# Side-chain choices in a minibinder against MraZ

A phenylalanine on a helix near the C-terminus was the landmark of this site on MraZ, a transcriptional regulator from Bacillota. The binder was a 66-residue miniprotein with two helices joined by a loop.

Target sequence: MGEYKHNLDAKGRITLPSKFREKFDDTVIVARGFDGCLSVYTPQEWEKFYTKLQQMPITKKQTRAFVRMITSKATECEIDKMGRINIPPGLREQAHLEKNCSIVGSLNHVEIWDTNMWEDYYNQENEQFEEIAEEMDFTI

Starting binder sequence: HMSEAERQEEIRKTRAGLASLRADMQVLIAIKRARGATPGYDGYRWVMFLYTMYRLSSDVLEDLLQ

The two are predicted to dock like this:
Amino acid sequence: MGEYKHNLDAKGRITLPSKFREKFDDTVIVARGFDGCLSVYTPQEWEKFYTKLQQMPITKKQTRAFVRMITSKATECEIDKMGRINIPPGLREQAHLEKNCSIVGSLNHVEIWDTNMWEDYYNQENEQFEEIAEEMDFTI
Amino acid sequence: HMSEAERQEEIRKTRAGLASLRADMQVLIAIKRARGATPGYDGYRWVMFLYTMYRLSSDVLEDLLQ
């Protein structure tokens, strides 16, 4: 998968690159991503993720807040004949999307970033990932 | 005020969920290491979602085992 730069139009629409559209039917789920992006899922991948969220123990306030943060603004969006999705205003505001957006592929979803925020993020080292990787390798 | 049977079932479910989350994260980490740094690919945020779920579920398990 790759990285693409596309513009958000005045109506809040953005074109999904054709490489990503090959994996999607006519519908996607757009939701809050980690670190200030938006995440775009197929309905199948969203259902898998949603099922994992539903299985979390909800006895603690922090867990309920985490689940609500992810699910409360999740929105089904149609891909139009031009390959565009209309991102709801609330999600655009949450991700600070302006005109220039970067669309980044991941293994099981796509991310939409404001380009300046993506460039700032991309240039940072992320030591936390390696700490998590070591924990997962040695946890018994 | 869970019954003991309910508590043991929650422990079992929580442990199963933690094992599932760990396995998913291990796969993603292995893929990222095998492919190296690839422009446009970043498994980091998905791992962060799974790790957040893992830590939240671990806290619940700790409480259940007390």

All structures and binding outcomes here were computed, and none was measured experimentally. Each mutant was made from the incumbent, the best design up to that point.

## M48Y+Y51N

M48Y+Y51N was predicted to be about equivalent to the incumbent. In the binder's second helix, a flexible methionine became an aromatic tyrosine, and a tyrosine became a small, polar asparagine. Neither design could be placed reliably on the target, so contacts offered no explanation. The starting design stayed.

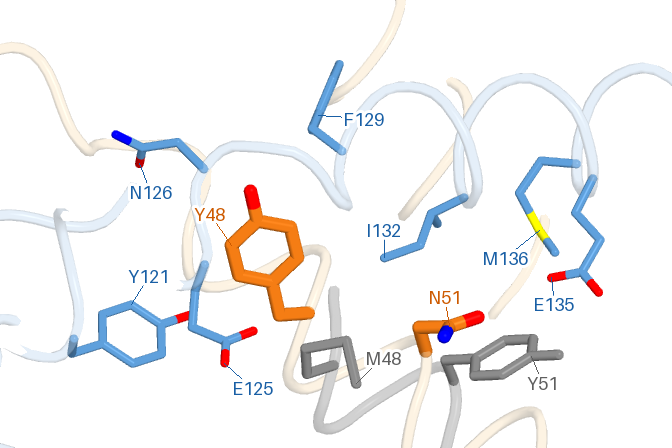
M48Y+Y51N near target Tyr121, Phe129, Ile132 and Met136, with old side chains in gray, new ones in orange and target residues in blue. Dashes in these pictures mark polar contacts in a single prediction; the text follows the consensus of the predictions, so the two can differ.

## Y51W+D59E

The binder with Y51W+D59E was computed to be a hit comparable to the incumbent. Both substitutions enlarged a second-helix side chain while preserving its character, aromatic at 51 and acidic at 59. The binding mode remained uncertain, and neither was kept.

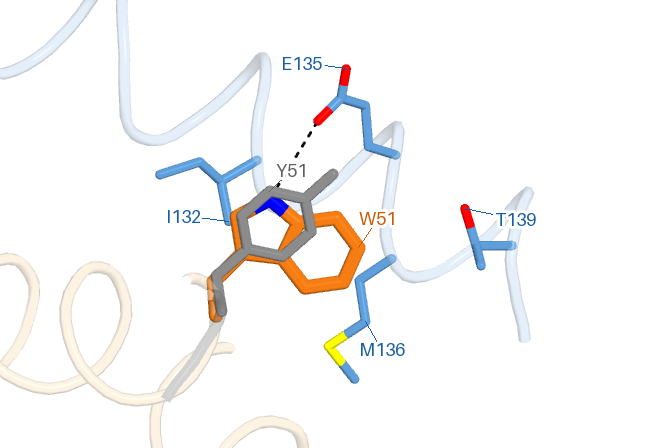
Y51W beside target Ile132, Glu135, Met136 and Thr139.

## R22I+R45L

With R22I+R45L, the binder ranked below the incumbent in predicted binding. Each helix gave up a positively charged arginine for a branched hydrocarbon. Without a dependable pose for either design, the loss could not be traced to a contact or to one substitution. Both arginines stayed.

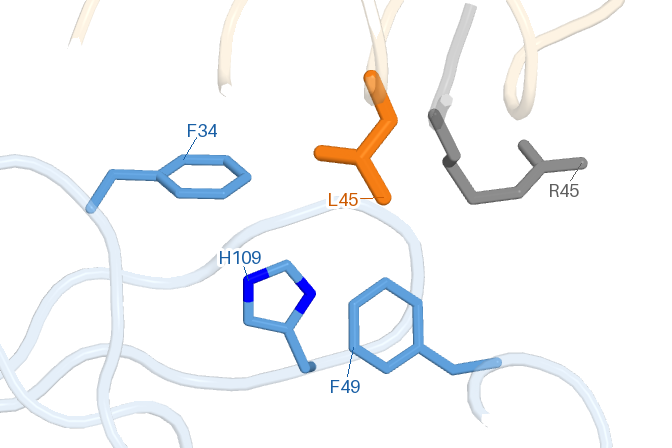
R45L near target Phe34, Phe49 and His109, with the old binder laid onto the new pose.

## W46E

With W46E, the modelled association with the target seemed to improve. The binder now adopted a definite pose, with Glu46 of its second helix against target loop residues Ser106 and Leu107. The bulky tryptophan may have fitted poorly beside this loop, although its own contacts were unknown. This mutant became the incumbent.

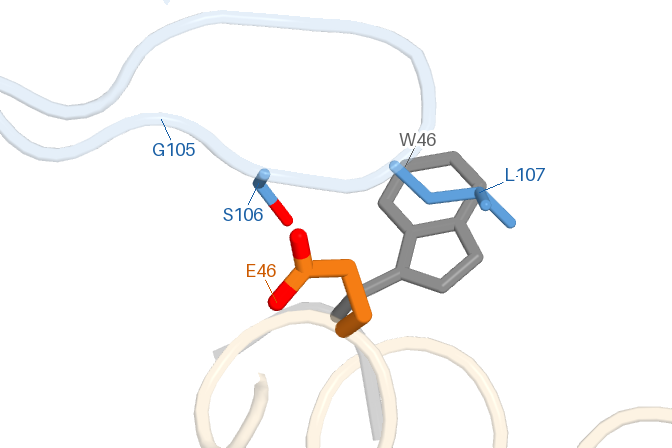
W46E beside target Gly105, Ser106 and Leu107, with the old binder superimposed on the new pose.

## G17Y+F49Q

Following G17Y+F49Q, the binder was predicted to bind much more strongly. In the first helix, Gly17 had made no consistent contact, whereas Tyr17 hydrogen-bonded to the backbone of target Lys52 and lay against Gln55, Met56 and Pro57.

In the second helix, binder Phe49 had touched target Phe34, Phe49 and His109. Gln49 still met Phe34 and formed hydrogen bonds to target Tyr41 and His109. A ring filling empty space and an amide finding polar partners could both have helped, but this mutant could not separate them. Both were carried forward.

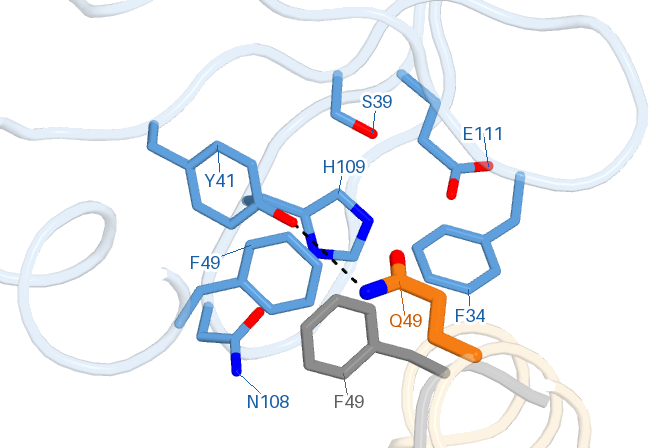
F49Q among target Phe34, Tyr41, Phe49 and His109.

## Y51F

Under Y51F, the interface was expected to become neither stronger nor weaker. Removing the hydroxyl cost this second-helix residue its hydrogen bond to target Glu135, but the ring still rested against Ile132, Glu135 and Met136. That suggested the hydroxyl was dispensable. The incumbent kept Tyr51.

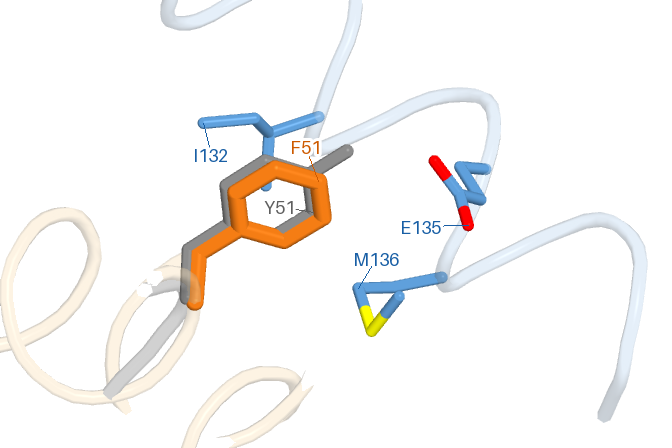
Y51F against target Ile132, Glu135 and Met136.

## R22E

R22E came out roughly equivalent to the incumbent in the prediction. Arg22, in the first helix, had touched target Met136, Thr139 and Ile140 and hydrogen-bonded to the Thr139 backbone. Glutamate retained the Met136 contact and made its own hydrogen bond to Thr139. The sign of the charge apparently mattered little here, and Arg22 stayed.

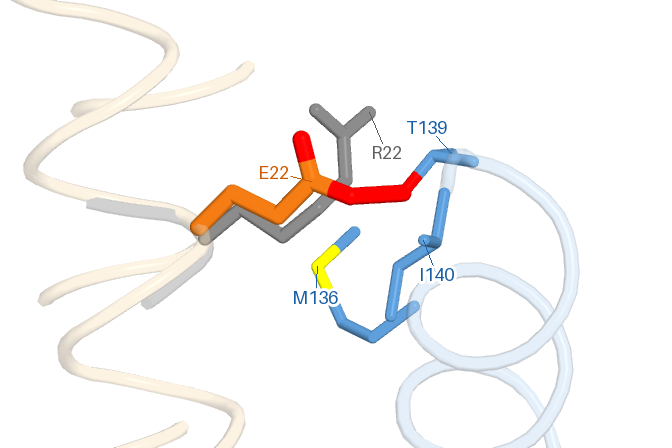
R22E near target Met136, Thr139 and Ile140.

## E46V

The binder with E46V was predicted to be a hit on a par with the incumbent. Glu46 had lain along the target loop from Ser106 to His109, hydrogen-bonding to His109 and the backbone of Leu107 and Asn108. Valine only grazed that loop.

The earlier benefit of W46E may therefore have come mostly from removing tryptophan, though new contacts, including a salt bridge from binder Lys32 to target Glu130, could have compensated here. Glu46 was retained.

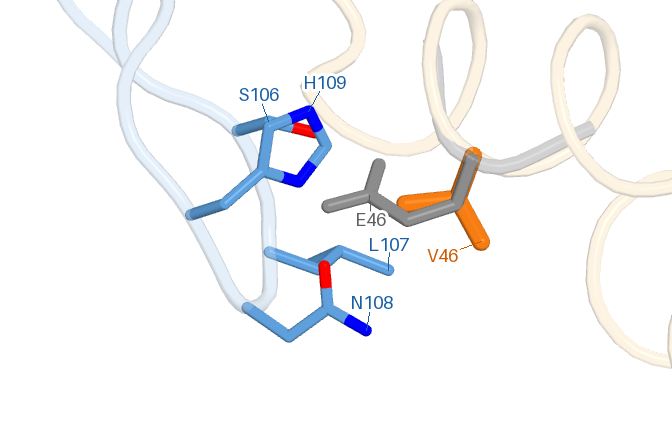
E46V beside target Ser106, Leu107, Asn108 and His109.

## Q26K

With Q26K, the binder ranked alongside the incumbent in computed binding. Gln26 of the first helix had hydrogen-bonded to the backbone of target Met136, while lysine, with its long hydrocarbon stem, leaned against that residue. It appeared to be an even trade and was not adopted.

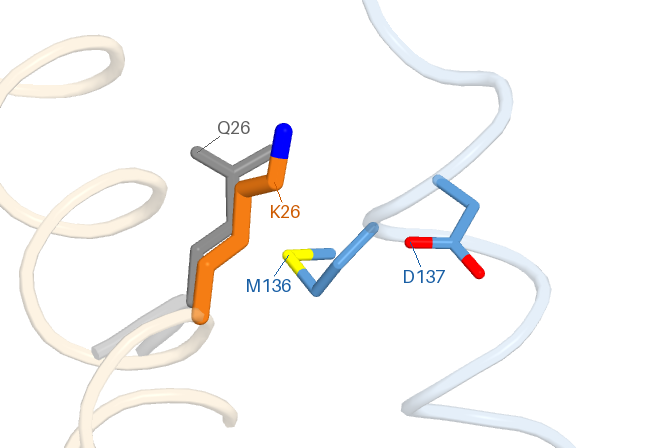
Q26K near target Met136 and Asp137.

## K32A

With K32A, the predicted association appeared to improve. Both lysine and alanine touched target Phe129 from the first helix, but the binder's loop gained contacts: Ala37 with target Phe129, Pro39 with Tyr121, and Asp42 with Leu107. A small, helix-favoring side chain may have let the loop settle closer to this largely nonpolar surface. The mutant became the incumbent.

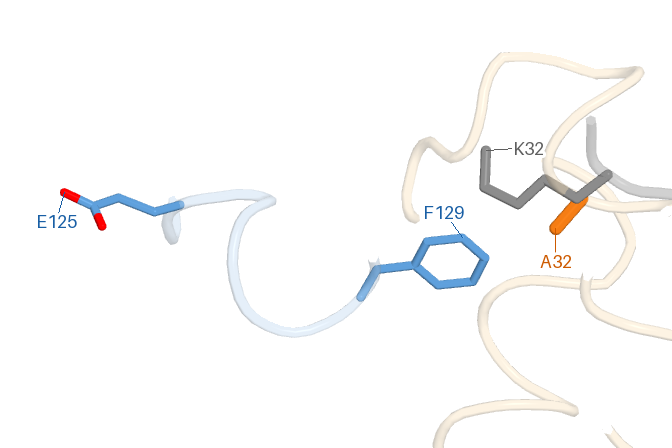
K32A beside target Glu125 and Phe129.

## S57D

Following S57D, the binder was computed to bind far more weakly. Like serine, aspartate touched target Pro57 from the second helix, but binder Tyr17 lost its contact with that proline. A carboxylate is costly to remove from water, and proline offers it no hydrogen-bond donor, which plausibly explained the penalty. Ser57 stayed.

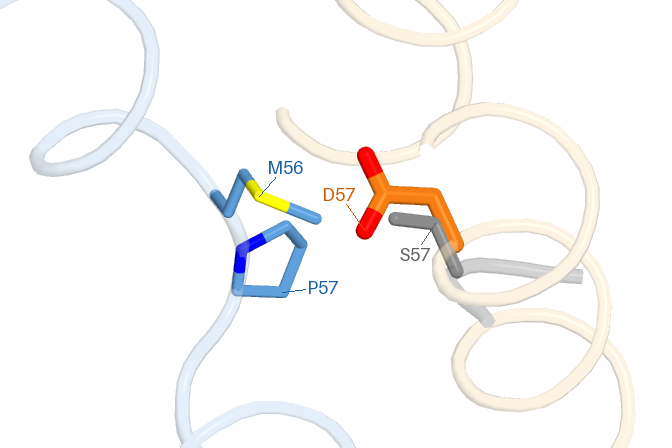
S57D beside target Met56 and Pro57.

## Q49F

Under Q49F, the modelled interface became much weaker. The restored phenylalanine met target Phe34, Phe49 and Ile70 but could not replace glutamine's hydrogen bond to His109. This reversal isolated binder position 49 and showed that Gln49 mattered in its own right. Despite its aromatic neighbors, the position seemed to need a polar tip, and glutamine was kept.

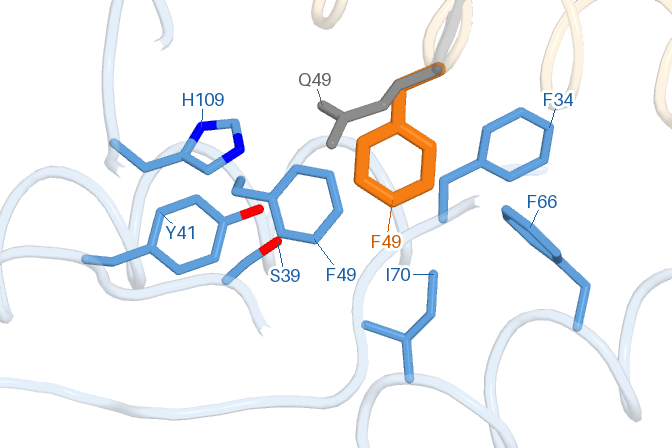
Q49F among target Phe34, Tyr41, Phe49, Ile70 and His109.

## V47F+Q49N

V47F+Q49N was predicted to be weaker than the incumbent. In the second helix, Val47 had touched target Phe129, and Phe47 also reached Ile132 and Phe138. Asn49 stayed against target Phe34 but hydrogen-bonded to Glu111 instead of His109. Meanwhile, binder Gln26 and Ile29 lost interactions with target Met136. The shorter amide, the larger ring or both could have been responsible. Neither was kept.

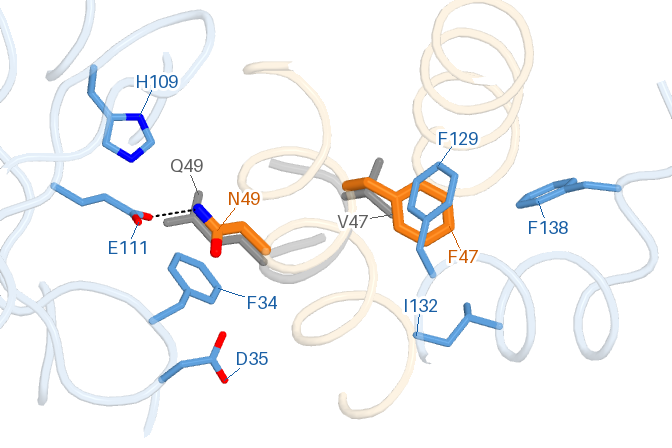
V47F+Q49N near target Phe34, His109, Glu111, Phe129 and Phe138.

## P39W

The binder with P39W was modelled as a weaker hit than the incumbent. Pro39, in the binder's loop, had nestled against target Trp118, Tyr121 and Tyr122. Tryptophan merely brushed target Glu125 and Asn126, and binder Ile29 and Ala37 came away from Phe129. The compact, rigid proline probably helped shape the loop to this aromatic patch, and it stayed.

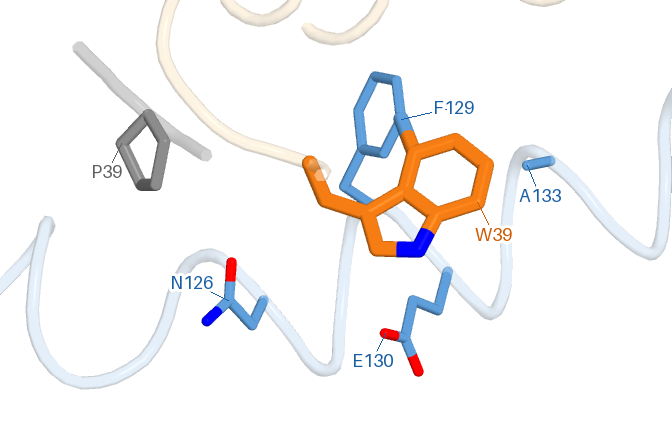
P39W near target Asn126, Phe129, Glu130 and Ala133, with the old binder overlaid on the new pose.

## M48R

With M48R, the binder ranked far below the incumbent in predicted binding. Met48 had rested against target Gln128 and Ile132. Arginine formed a salt bridge with target Asp35, hydrogen-bonded to Gln128 and touched Tyr121, but it left Ile132, and binder Arg33 lost its salt bridge to target Glu130. The new polar bonds apparently did not repay the disturbance of fitting a charged group here. Met48 was retained.

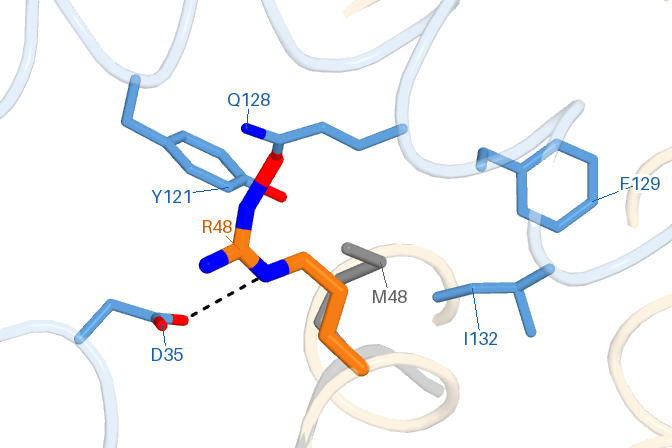
M48R among target Asp35, Tyr121, Gln128 and Ile132.

## Y17L

With Y17L, the computed association seemed to deteriorate sharply. Leucine still touched target Gln55 and Met56, but it lost tyrosine's contacts with Lys52 and Pro57, including the hydrogen bond to the Lys52 backbone. Hydrophobicity alone appeared insufficient, although the contributions of ring and hydroxyl could not be separated. Tyr17 stayed.

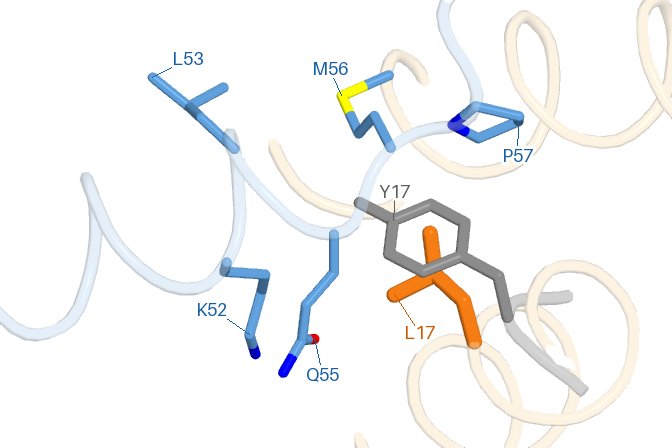
Y17L beside target Lys52, Gln55, Met56 and Pro57.

## M25L

Following M25L, the binder was expected to bind about as strongly as before. Either side chain met target Met136 from the first helix, suggesting that a medium-sized nonpolar residue sufficed. Added contacts elsewhere, such as binder Met48 with target Phe129, brought no clear benefit. The incumbent was unchanged.

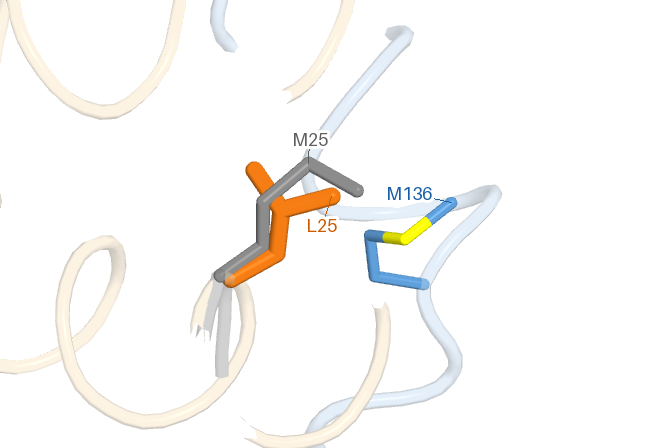
M25L against target Met136.

## T38F+M48Y

Under T38F+M48Y, the interface was predicted to become weaker. Thr38 in the binder's loop had sat against target Tyr122, which phenylalanine scarcely reached. Tyr48 kept methionine's partners, added target Tyr121 and Phe129, and hydrogen-bonded to the Phe129 backbone. However, binder Ala37 lost Phe129, and Pro39 lost Trp118 and Tyr121. Either new ring might have displaced the loop, and neither was carried forward.

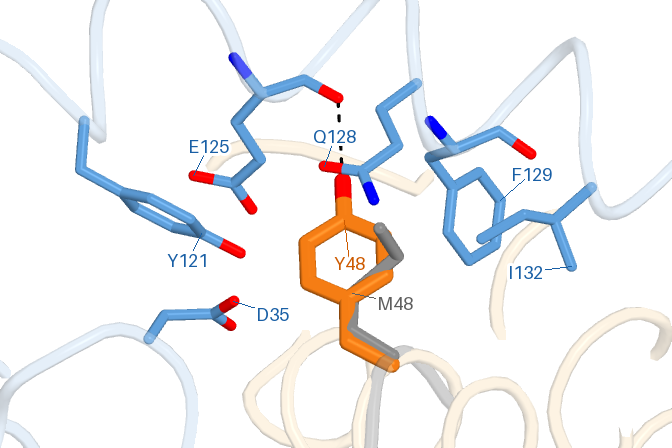
M48Y among target Tyr121, Gln128, Phe129 and Ile132.

## E46F+M48Y

E46F+M48Y was computed to be weaker than the incumbent. Phe46 touched target Leu107 and Asn108 but forfeited glutamate's hydrogen bonds to that loop. Tyr48 again added contacts with target Tyr121 and Phe129, hydrogen-bonding to the backbone of Glu125 and Phe129, while binder Ala37 and Pro39 again lost contacts. The repetition cast suspicion on Tyr48, but that substitution was never tested alone. The incumbent stayed.

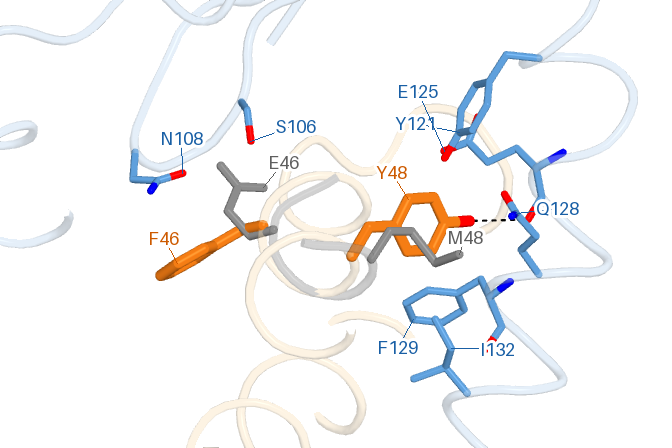
E46F+M48Y near target Ser106, Asn108, Tyr121, Glu125 and Phe129.

## The final design: G17Y+K32A+W46E+F49Q

The best design overall was the one reached with K32A. It had a confidently modelled interface and was predicted to bind far better than the start.

Final binder sequence: HMSEAERQEEIRKTRAYLASLRADMQVLIAIARARGATPGYDGYREVMQLYTMYRLSSDVLEDLLQ

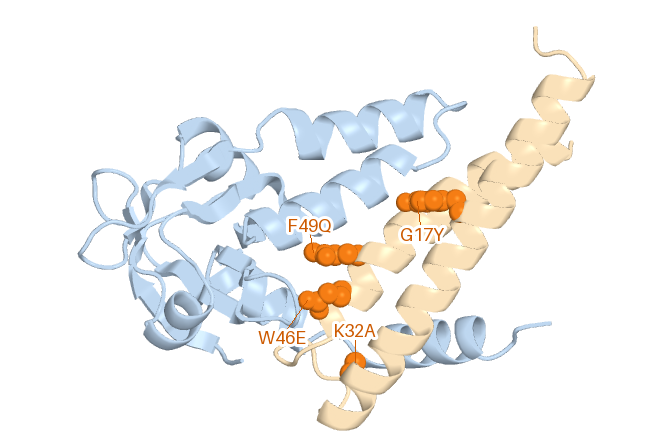
The whole final complex, with the target in pale blue, the binder in pale orange and the side chains that differ from the start as orange spheres.

## What MraZ wanted from a binder

The predictions most clearly favored tyrosine at binder position 17, spanning target Lys52 to Pro57, and glutamine at 49, lying against target Phe34 while hydrogen-bonding to His109. They also favored compact residues at the target's aromatic patch: alanine at 32 beside Phe129, and proline at 39 against Trp118, Tyr121 and Tyr122. Flexible, uncharged methionine suited position 48, and small, neutral serine suited 57. Binder Arg45 formed salt bridges with target Asp35 and Glu111 in the final model, though its contribution was never isolated.

Binder positions 22, 25, 26 and 51, around target Met136, each tolerated the single substitution tried, and position 46 accepted glutamate or valine.

The predictions disfavored aspartate at 57, arginine at 48, phenylalanine at 49, leucine at 17 and tryptophan at 39 or 46. Other added rings, at 38, 46, 47 and 48, fared worse only in paired substitutions, so the case against each was less certain. Overall, the predictions favored side chains that fitted without dislodging their neighbors, even over ones that made more contacts of their own.